User: My target is programmed cell death protein 5 from a protostome, possibly just one domain of it. Where does my antibody Fv sit on it?

Target: MADDELQAIRAQRMAAMRQQQQQSQGDPSQAAQKQEDERKQQEDMKNSILSQVLNQSARARLNTIRIAKPEKAAMVENLLVNMARRGQIGGQLGENELKGLLEQVSQQTKQETTVKFDRRRAALDDEDDD

Starting Fv: VH: EVQLQQSGAELVRPGASVKLSCTTSGFSITSLAIHWVKQRPEQGLEWIGRLVPILSITKYDPKFQGKATITVDTSSNTAYLHLSSLTSEDTAVYYCDGEETAPQDEYWGPGTSVTVSS VL: DIVMTQSPSSLTVTTGEKVTMTCKSSQSLYFSSADINLLTWYQQKPGQSPKLLIYWASNRQSGVPDRFTGSGSGTDFTLSISGVQAEDLAVYYCQNTFSVIWTFGAGTKLELK

Predicted starting complex, target first:
Amino acid sequence: MADDELQAIRAQRMAAMRQQQQQSQGDPSQAAQKQEDERKQQEDMKNSILSQVLNQSARARLNTIRIAKPEKAAMVENLLVNMARRGQIGGQLGENELKGLLEQVSQQTKQETTVKFDRRRAALDDEDDD
Amino acid sequence: EVQLQQSGAELVRPGASVKLSCTTSGFSITSLAIHWVKQRPEQGLEWIGRLVPILSITKYDPKFQGKATITVDTSSNTAYLHLSSLTSEDTAVYYCDGEETAPQDEYWGPGTSVTVSS
Amino acid sequence: DIVMTQSPSSLTVTTGEKVTMTCKSSQSLYFSSADINLLTWYQQKPGQSPKLLIYWASNRQSGVPDRFTGSGSGTDFTLSISGVQAEDLAVYYCQNTFSVIWTFGAGTKLELK
């Protein structure tokens, strides 16, 4: 192969790499923005649902728990969102109902957490983060 | 797998009370919402109420307040429907329906026939 | 409470026909926070317990044949069966699961000629 043909092949590869870089760089930049937008939308939807199914005192208590025990709060929030999407709550929960839920979720995590909550998270086709 | 088992048929007199049971197997009952549904002979479905054990909430259709009481015993994985002051209008099949938070996990019991006859 | 009105009360068809039945609610069943309609369809075959067919107005339960299609939003909902089979002989109920008090429609009875 002559050197001119080899340089033409290298030039084609460099042009293809630049085009792939432009697509990948544009794709990663747009994908990152889309991921951030989707996370904001999911968080907004979760907060909207929680504000509909929890009264003000229950929301305040959940906020306090979120600071101290963020993993437990997240489990309770996801369970409440799932129940709300099934119509199982049917109104607003107060602080007493939330307290009872927190206690029962703590007891259940010792025995059934990985099987049931993993199946429920896998069965939910929405974009809540569990 | 999750199954709901219901107590056997009841033949009772007017004015009596009856307590129907619905037992889960395969899960803890605290992972379900339990609904009770009435169906009179050749009639449609009537929702009586629901019990959400993990929330300790029970709600009733107003038509059944004073007639029906829904309770749970979590240690035995059993929900109960208590019907009081029975009349011929209470002759029906009573279903329990166990509903998980995921939509595709819903389980109906086979129903319990209650006959109120003098 | 929310009144659920189903129409027609009964249908008589031959196998292979397309069937359409409606369910109207006296109030919207749209849960805007979750962007879903809290309307459920059940099938009850003779002598059997009800069986969940469709949740959130249009989502088929696992194991339900794709000839069953739920559609609609707000107050107007439709269940369609494309190519009715003999095993589809049943009463079909819609149910409001939006309000505190859940309510069934009166049902649509599907009969075969």

Model: It covers a helix running from L79 to R86, the following loop through L93, and helical patches around I49 and L101. Numbering is sequential along each chain, not an antibody scheme, and residues without a chain name are the target's. All structures and effects here are computed predictions, with no binding measurements behind them.

User: The first round changes heavy-chain T to I at position 30 and P to T at position 103. The threonine grazes Q104 and Q108, the proline R86. Explain what this does to binding.

Model: It enhances predicted binding, and this becomes the current lead. The pose shifts, heavy-chain I30 rests against the target's Q104, and heavy-chain T103 hydrogen-bonds to R86 through its backbone. Replacing proline may free the loop, though either mutation could be responsible.

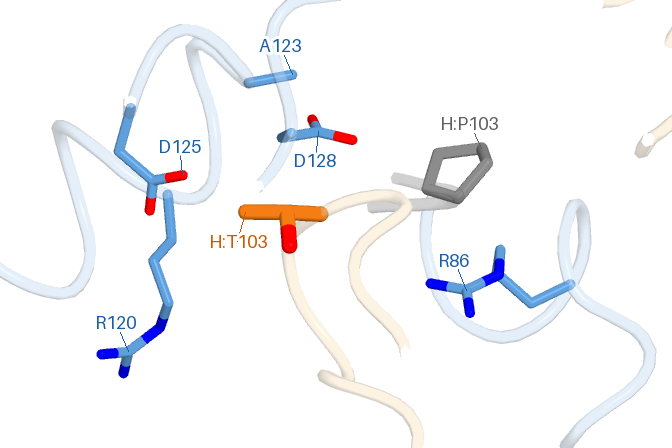
Heavy-chain P103T near R86, R120 and D125, with the old side chain gray, the new one orange and target residues blue. In every panel, a dashed line is a polar contact in that particular model; the discussion ignores those that don't recur across predictions.

User: Next come light-chain S to Y at position 33 and L to I at position 38. The serine hydrogen-bonds to S48 and contacts I49; the leucine skims A84 through G87. Does the Fv bind more or less avidly?

Model: Far less avidly, the predictions suggest, so both are dropped. No reliable pose emerges. Tyrosine may be too bulky against the helix, but the isoleucine could also be at fault.

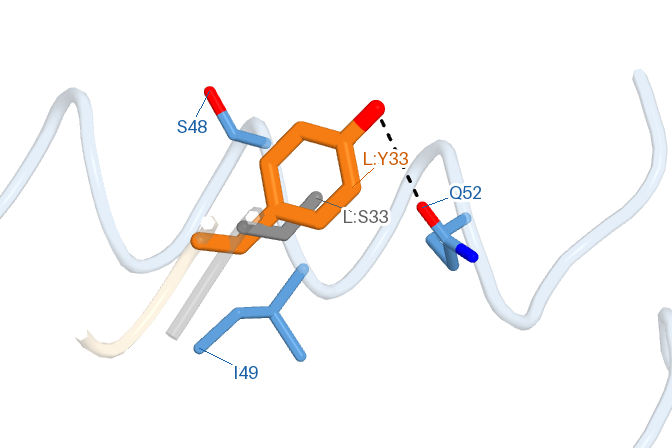
Light-chain S33Y with S48, I49 and Q52.

User: Take heavy-chain D to E at position 105, which brushes R86, and light-chain Y to F at position 55, a framework residue without lasting target contact. Any binding penalty?

Model: None predicted, and no bonus either, so neither is kept. The glutamate still only brushes R86 and the phenylalanine makes no stable contact, as might be expected of conservative changes at the periphery.

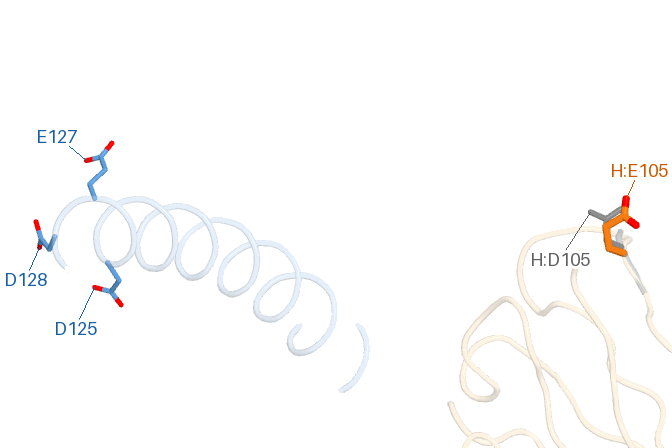
Heavy-chain D105E with D125, E127 and D128.

User: Which direction does binding move with heavy-chain I to W at position 57? The isoleucine lightly touches Q88, I89, L93 and E97.

Model: Sharply downward in the prediction, and the current lead stands. The complex has no dependable pose. Those light contacts probably do not leave room for an indole ring.

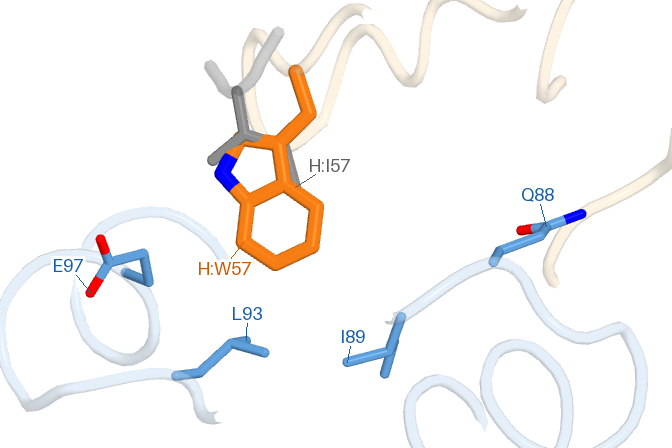
Heavy-chain I57W with Q88, I89, L93 and E97.

User: Consider heavy-chain I to M at position 54 and E to Q at position 100. The isoleucine lies against M83, L101 and Q104; the glutamate's backbone hydrogen-bonds to R86 and Q88. Does this variant lose or gain affinity?

Model: Neither, as modelled, and it is set aside. In a shifted pose, methionine retains M83 and L101, while glutamine retains the backbone bond to Q88. Keeping that hydrophobic contact may be enough.

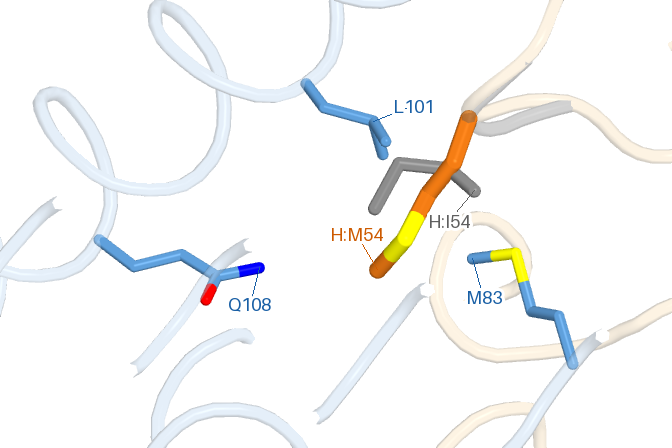
Heavy-chain I54M with M83, L101 and Q108.

User: Now heavy-chain R to Y at position 50 and E to R at position 99. The arginine lies along Q88 and bonds to its backbone; the glutamate salt-bridges R86 and hydrogen-bonds to Q88. Does the Fv stick better?

Model: No, predicted binding is much worse, and the pair is discarded. The pose moves. Tyrosine keeps the backbone bond but loses the packing, and heavy-chain R99 hardly reaches Q88. Light-chain W102 also loses its bond to G87. Repulsion between the new arginine and R86 is a plausible contributor.

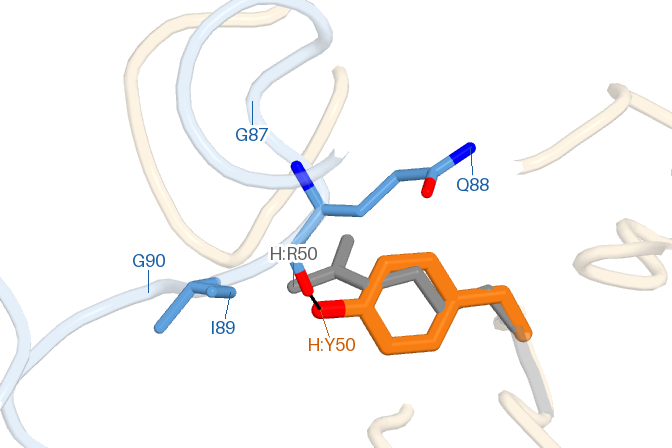
Heavy-chain R50Y beside the loop from G87 to G90.

User: Explain the effect of light-chain W to F at position 56 and S to L at position 62. The tryptophan rests on R85 and hydrogen-bonds to its backbone; the serine has no consistent target contact.

Model: They impair modelled binding and are not retained. The pose shifts, and phenylalanine still rests on R85 but lacks the ring NH needed for the bond. That is the likelier cause, since the leucine makes no steady contact either.

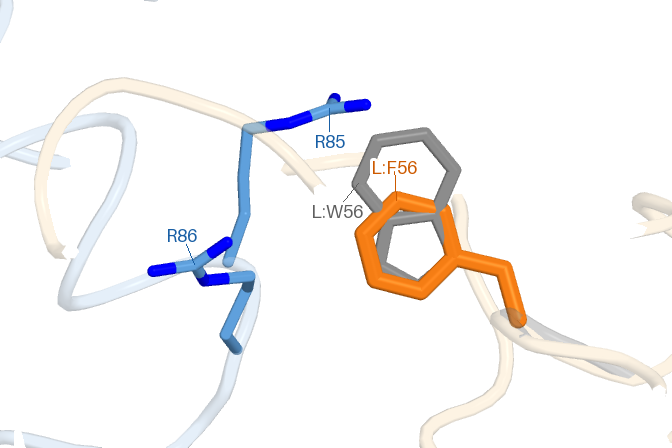
Light-chain W56F with R85 and R86.

User: After heavy-chain E to Q at position 99 alone, is binding more or less avid? This is the glutamate that pairs with R86 and bonds to Q88.

Model: More avid, by prediction, making this the current lead. Glutamine trades the salt bridge for a hydrogen bond to R86 and keeps Q88. As the pose adjusts, heavy-chain H35 bonds to Q88, and heavy-chain Q104 to N82 and R86. A neutral amide seems to suit this polar network better than a charge does.

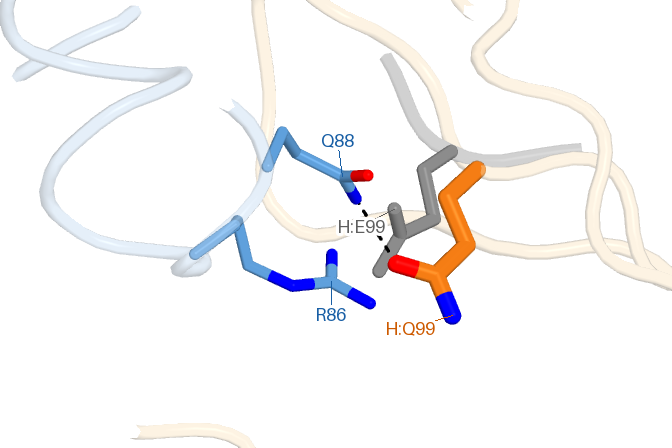
Heavy-chain E99Q with R86 and Q88.

User: Any penalty from heavy-chain I to L at position 57 and T to A at position 101? The isoleucine now contacts L93; the threonine touches M83 and bonds to N82 through its backbone.

Model: Yes, a predicted penalty, so both are left behind. Leucine only skims L93. Alanine still meets M83, but heavy-chain positions 101, 103 and 104 lose their bonds to N82. Either loosening could explain the decline.

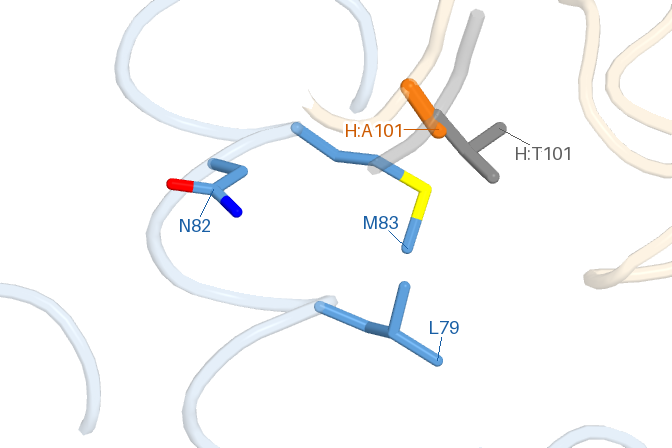
Heavy-chain T101A with L79, N82 and M83.

User: Which way does binding move with heavy-chain R to T at position 50 and light-chain T to D at position 97? The arginine holds Q88; the threonine grazes R86 and G87.

Model: Steeply downward, as computed, and neither is adopted. No trustworthy pose remains. Both rounds replacing this arginine fare badly, suggesting that its long reach along Q88 matters, though each includes another mutation.

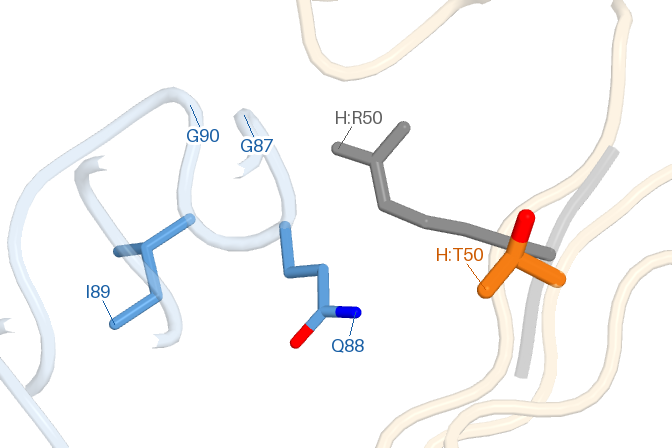
Heavy-chain R50T with G87, Q88, I89 and G90.

User: Try heavy-chain T to I at position 103 and light-chain S to D at position 33. The threonine's backbone bonds to N82; the serine bonds to S48 and Q52 and touches I49. Is affinity lost or gained?

Model: Predicted affinity stays about level, so the current lead holds. Isoleucine's backbone bonds to R86 instead, while heavy-chain Q99 loses R86. Aspartate keeps the S48 bond and lies against I49 and Q52. The rearrangements may roughly cancel.

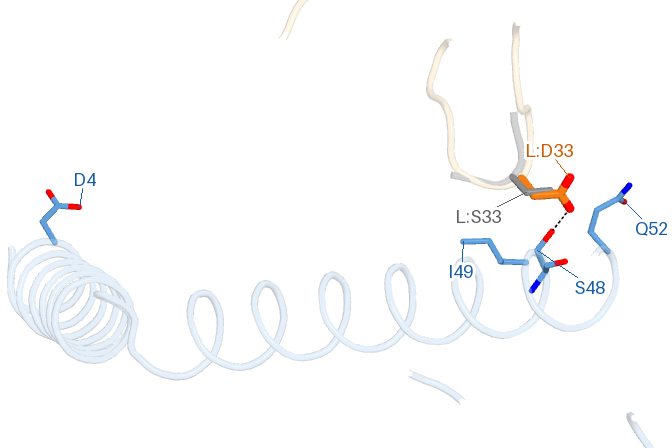
Light-chain S33D with D4, S48, I49 and Q52.

User: Does light-chain S to A at position 33, the same serine bonding to S48 and Q52, make the Fv stick better?

Model: No, modelled binding stays roughly where it was, and the serine remains. Alanine touches only I49, and bonds to N82 are partly lost and partly relocated. The hydroxyl appears dispensable; small size may matter more here.

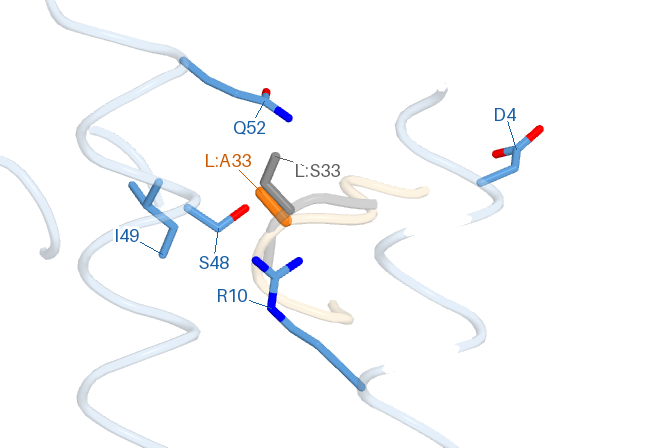
Light-chain S33A with S48, I49 and Q52, plus D4 and R10.

User: Explain what heavy-chain Q to W at position 99 and E to Y at position 100 do. The glutamine bonds to R86 and Q88; the glutamate now just brushes N82.

Model: They leave predicted binding about unchanged and are not carried forward. Tryptophan lies against R86 and Q88, and tyrosine bonds to the backbone of E5. These contacts may offset the lost hydrogen bonds and the loss of heavy-chain E106's salt bridge to R86.

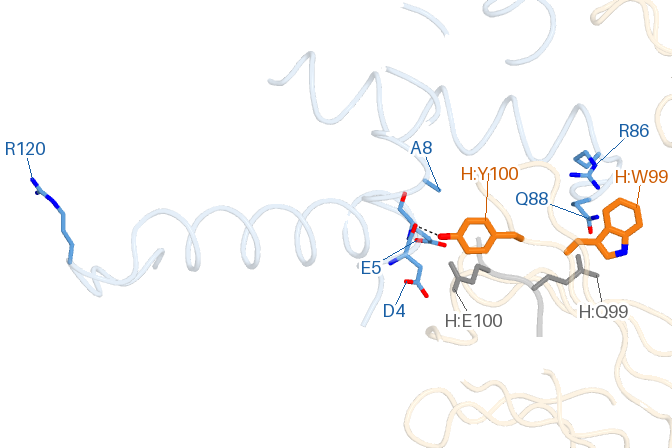
Heavy-chain Q99W and E100Y with E5, R86 and Q88 among the surrounding residues.

User: After heavy-chain S to N at position 31 and light-chain F to W at position 31, is binding more or less avid? The serine grazes Q108; the phenylalanine rests on Q52 and A84.

Model: More avid, according to the prediction, and this becomes the current lead. Asparagine hydrogen-bonds to Q108. Tryptophan spans I49, Q52, A84 and R85 and bonds to Q52. Longer reach probably helps at both sites, but their contributions cannot be separated.

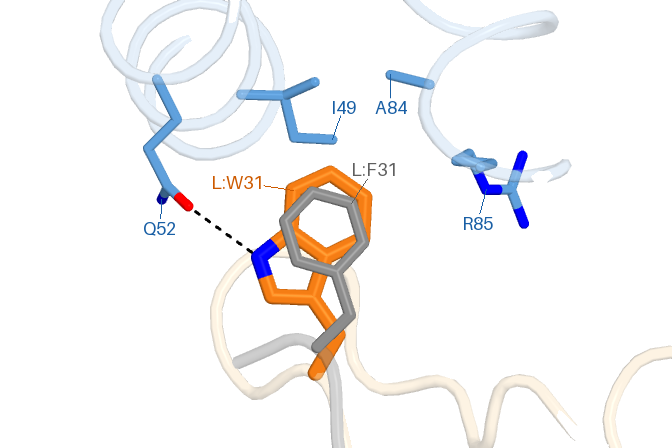
Light-chain F31W with I49, Q52, A84 and R85.

User: Which design is best overall?

Model: That one, with a confidently modelled interface and far better predicted binding than the start. It carries heavy-chain I30, N31, Q99 and T103, and light-chain W31.

Final Fv: VH: EVQLQQSGAELVRPGASVKLSCTTSGFSIINLAIHWVKQRPEQGLEWIGRLVPILSITKYDPKFQGKATITVDTSSNTAYLHLSSLTSEDTAVYYCDGQETATQDEYWGPGTSVTVSS VL: DIVMTQSPSSLTVTTGEKVTMTCKSSQSLYWSSADINLLTWYQQKPGQSPKLLIYWASNRQSGVPDRFTGSGSGTDFTLSISGVQAEDLAVYYCQNTFSVIWTFGAGTKLELK

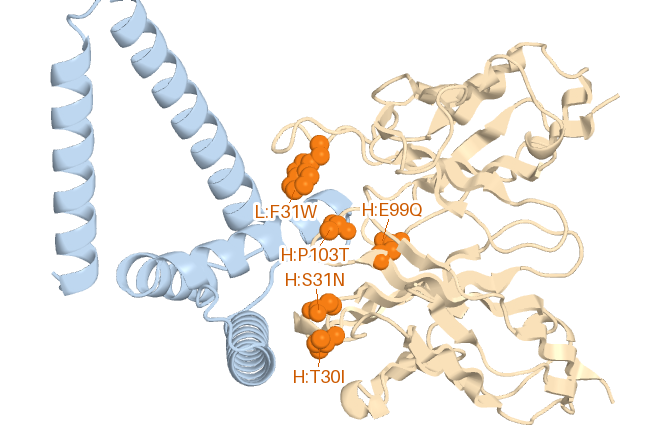
The final complex, with the target pale blue, the binder pale orange and side chains differing from the start as orange spheres.

User: What does this target want from a binder?

Model: The predictions favor a polar network around N82, R86 and Q88, built from heavy-chain R50, neutral Q99 and the loop backbone that follows it. Beside this, aliphatic heavy-chain residues 54, 55 and 57 cover M83, L93 and L101, while I30 and N31 meet the target's Q104 and Q108. Light-chain tryptophans 31, 56 and 102 combine packing with hydrogen bonds to Q52, R85 and G87, respectively, and light-chain position 33 accepts small side chains.

The clearest thing to avoid is tryptophan at heavy-chain 57. With less certainty, because the mutations come in pairs, the predictions also disfavor replacing heavy-chain R50 or light-chain W56, arginine at heavy-chain 99, tyrosine at light-chain 33, and changes that loosen the hold on N82 and L93.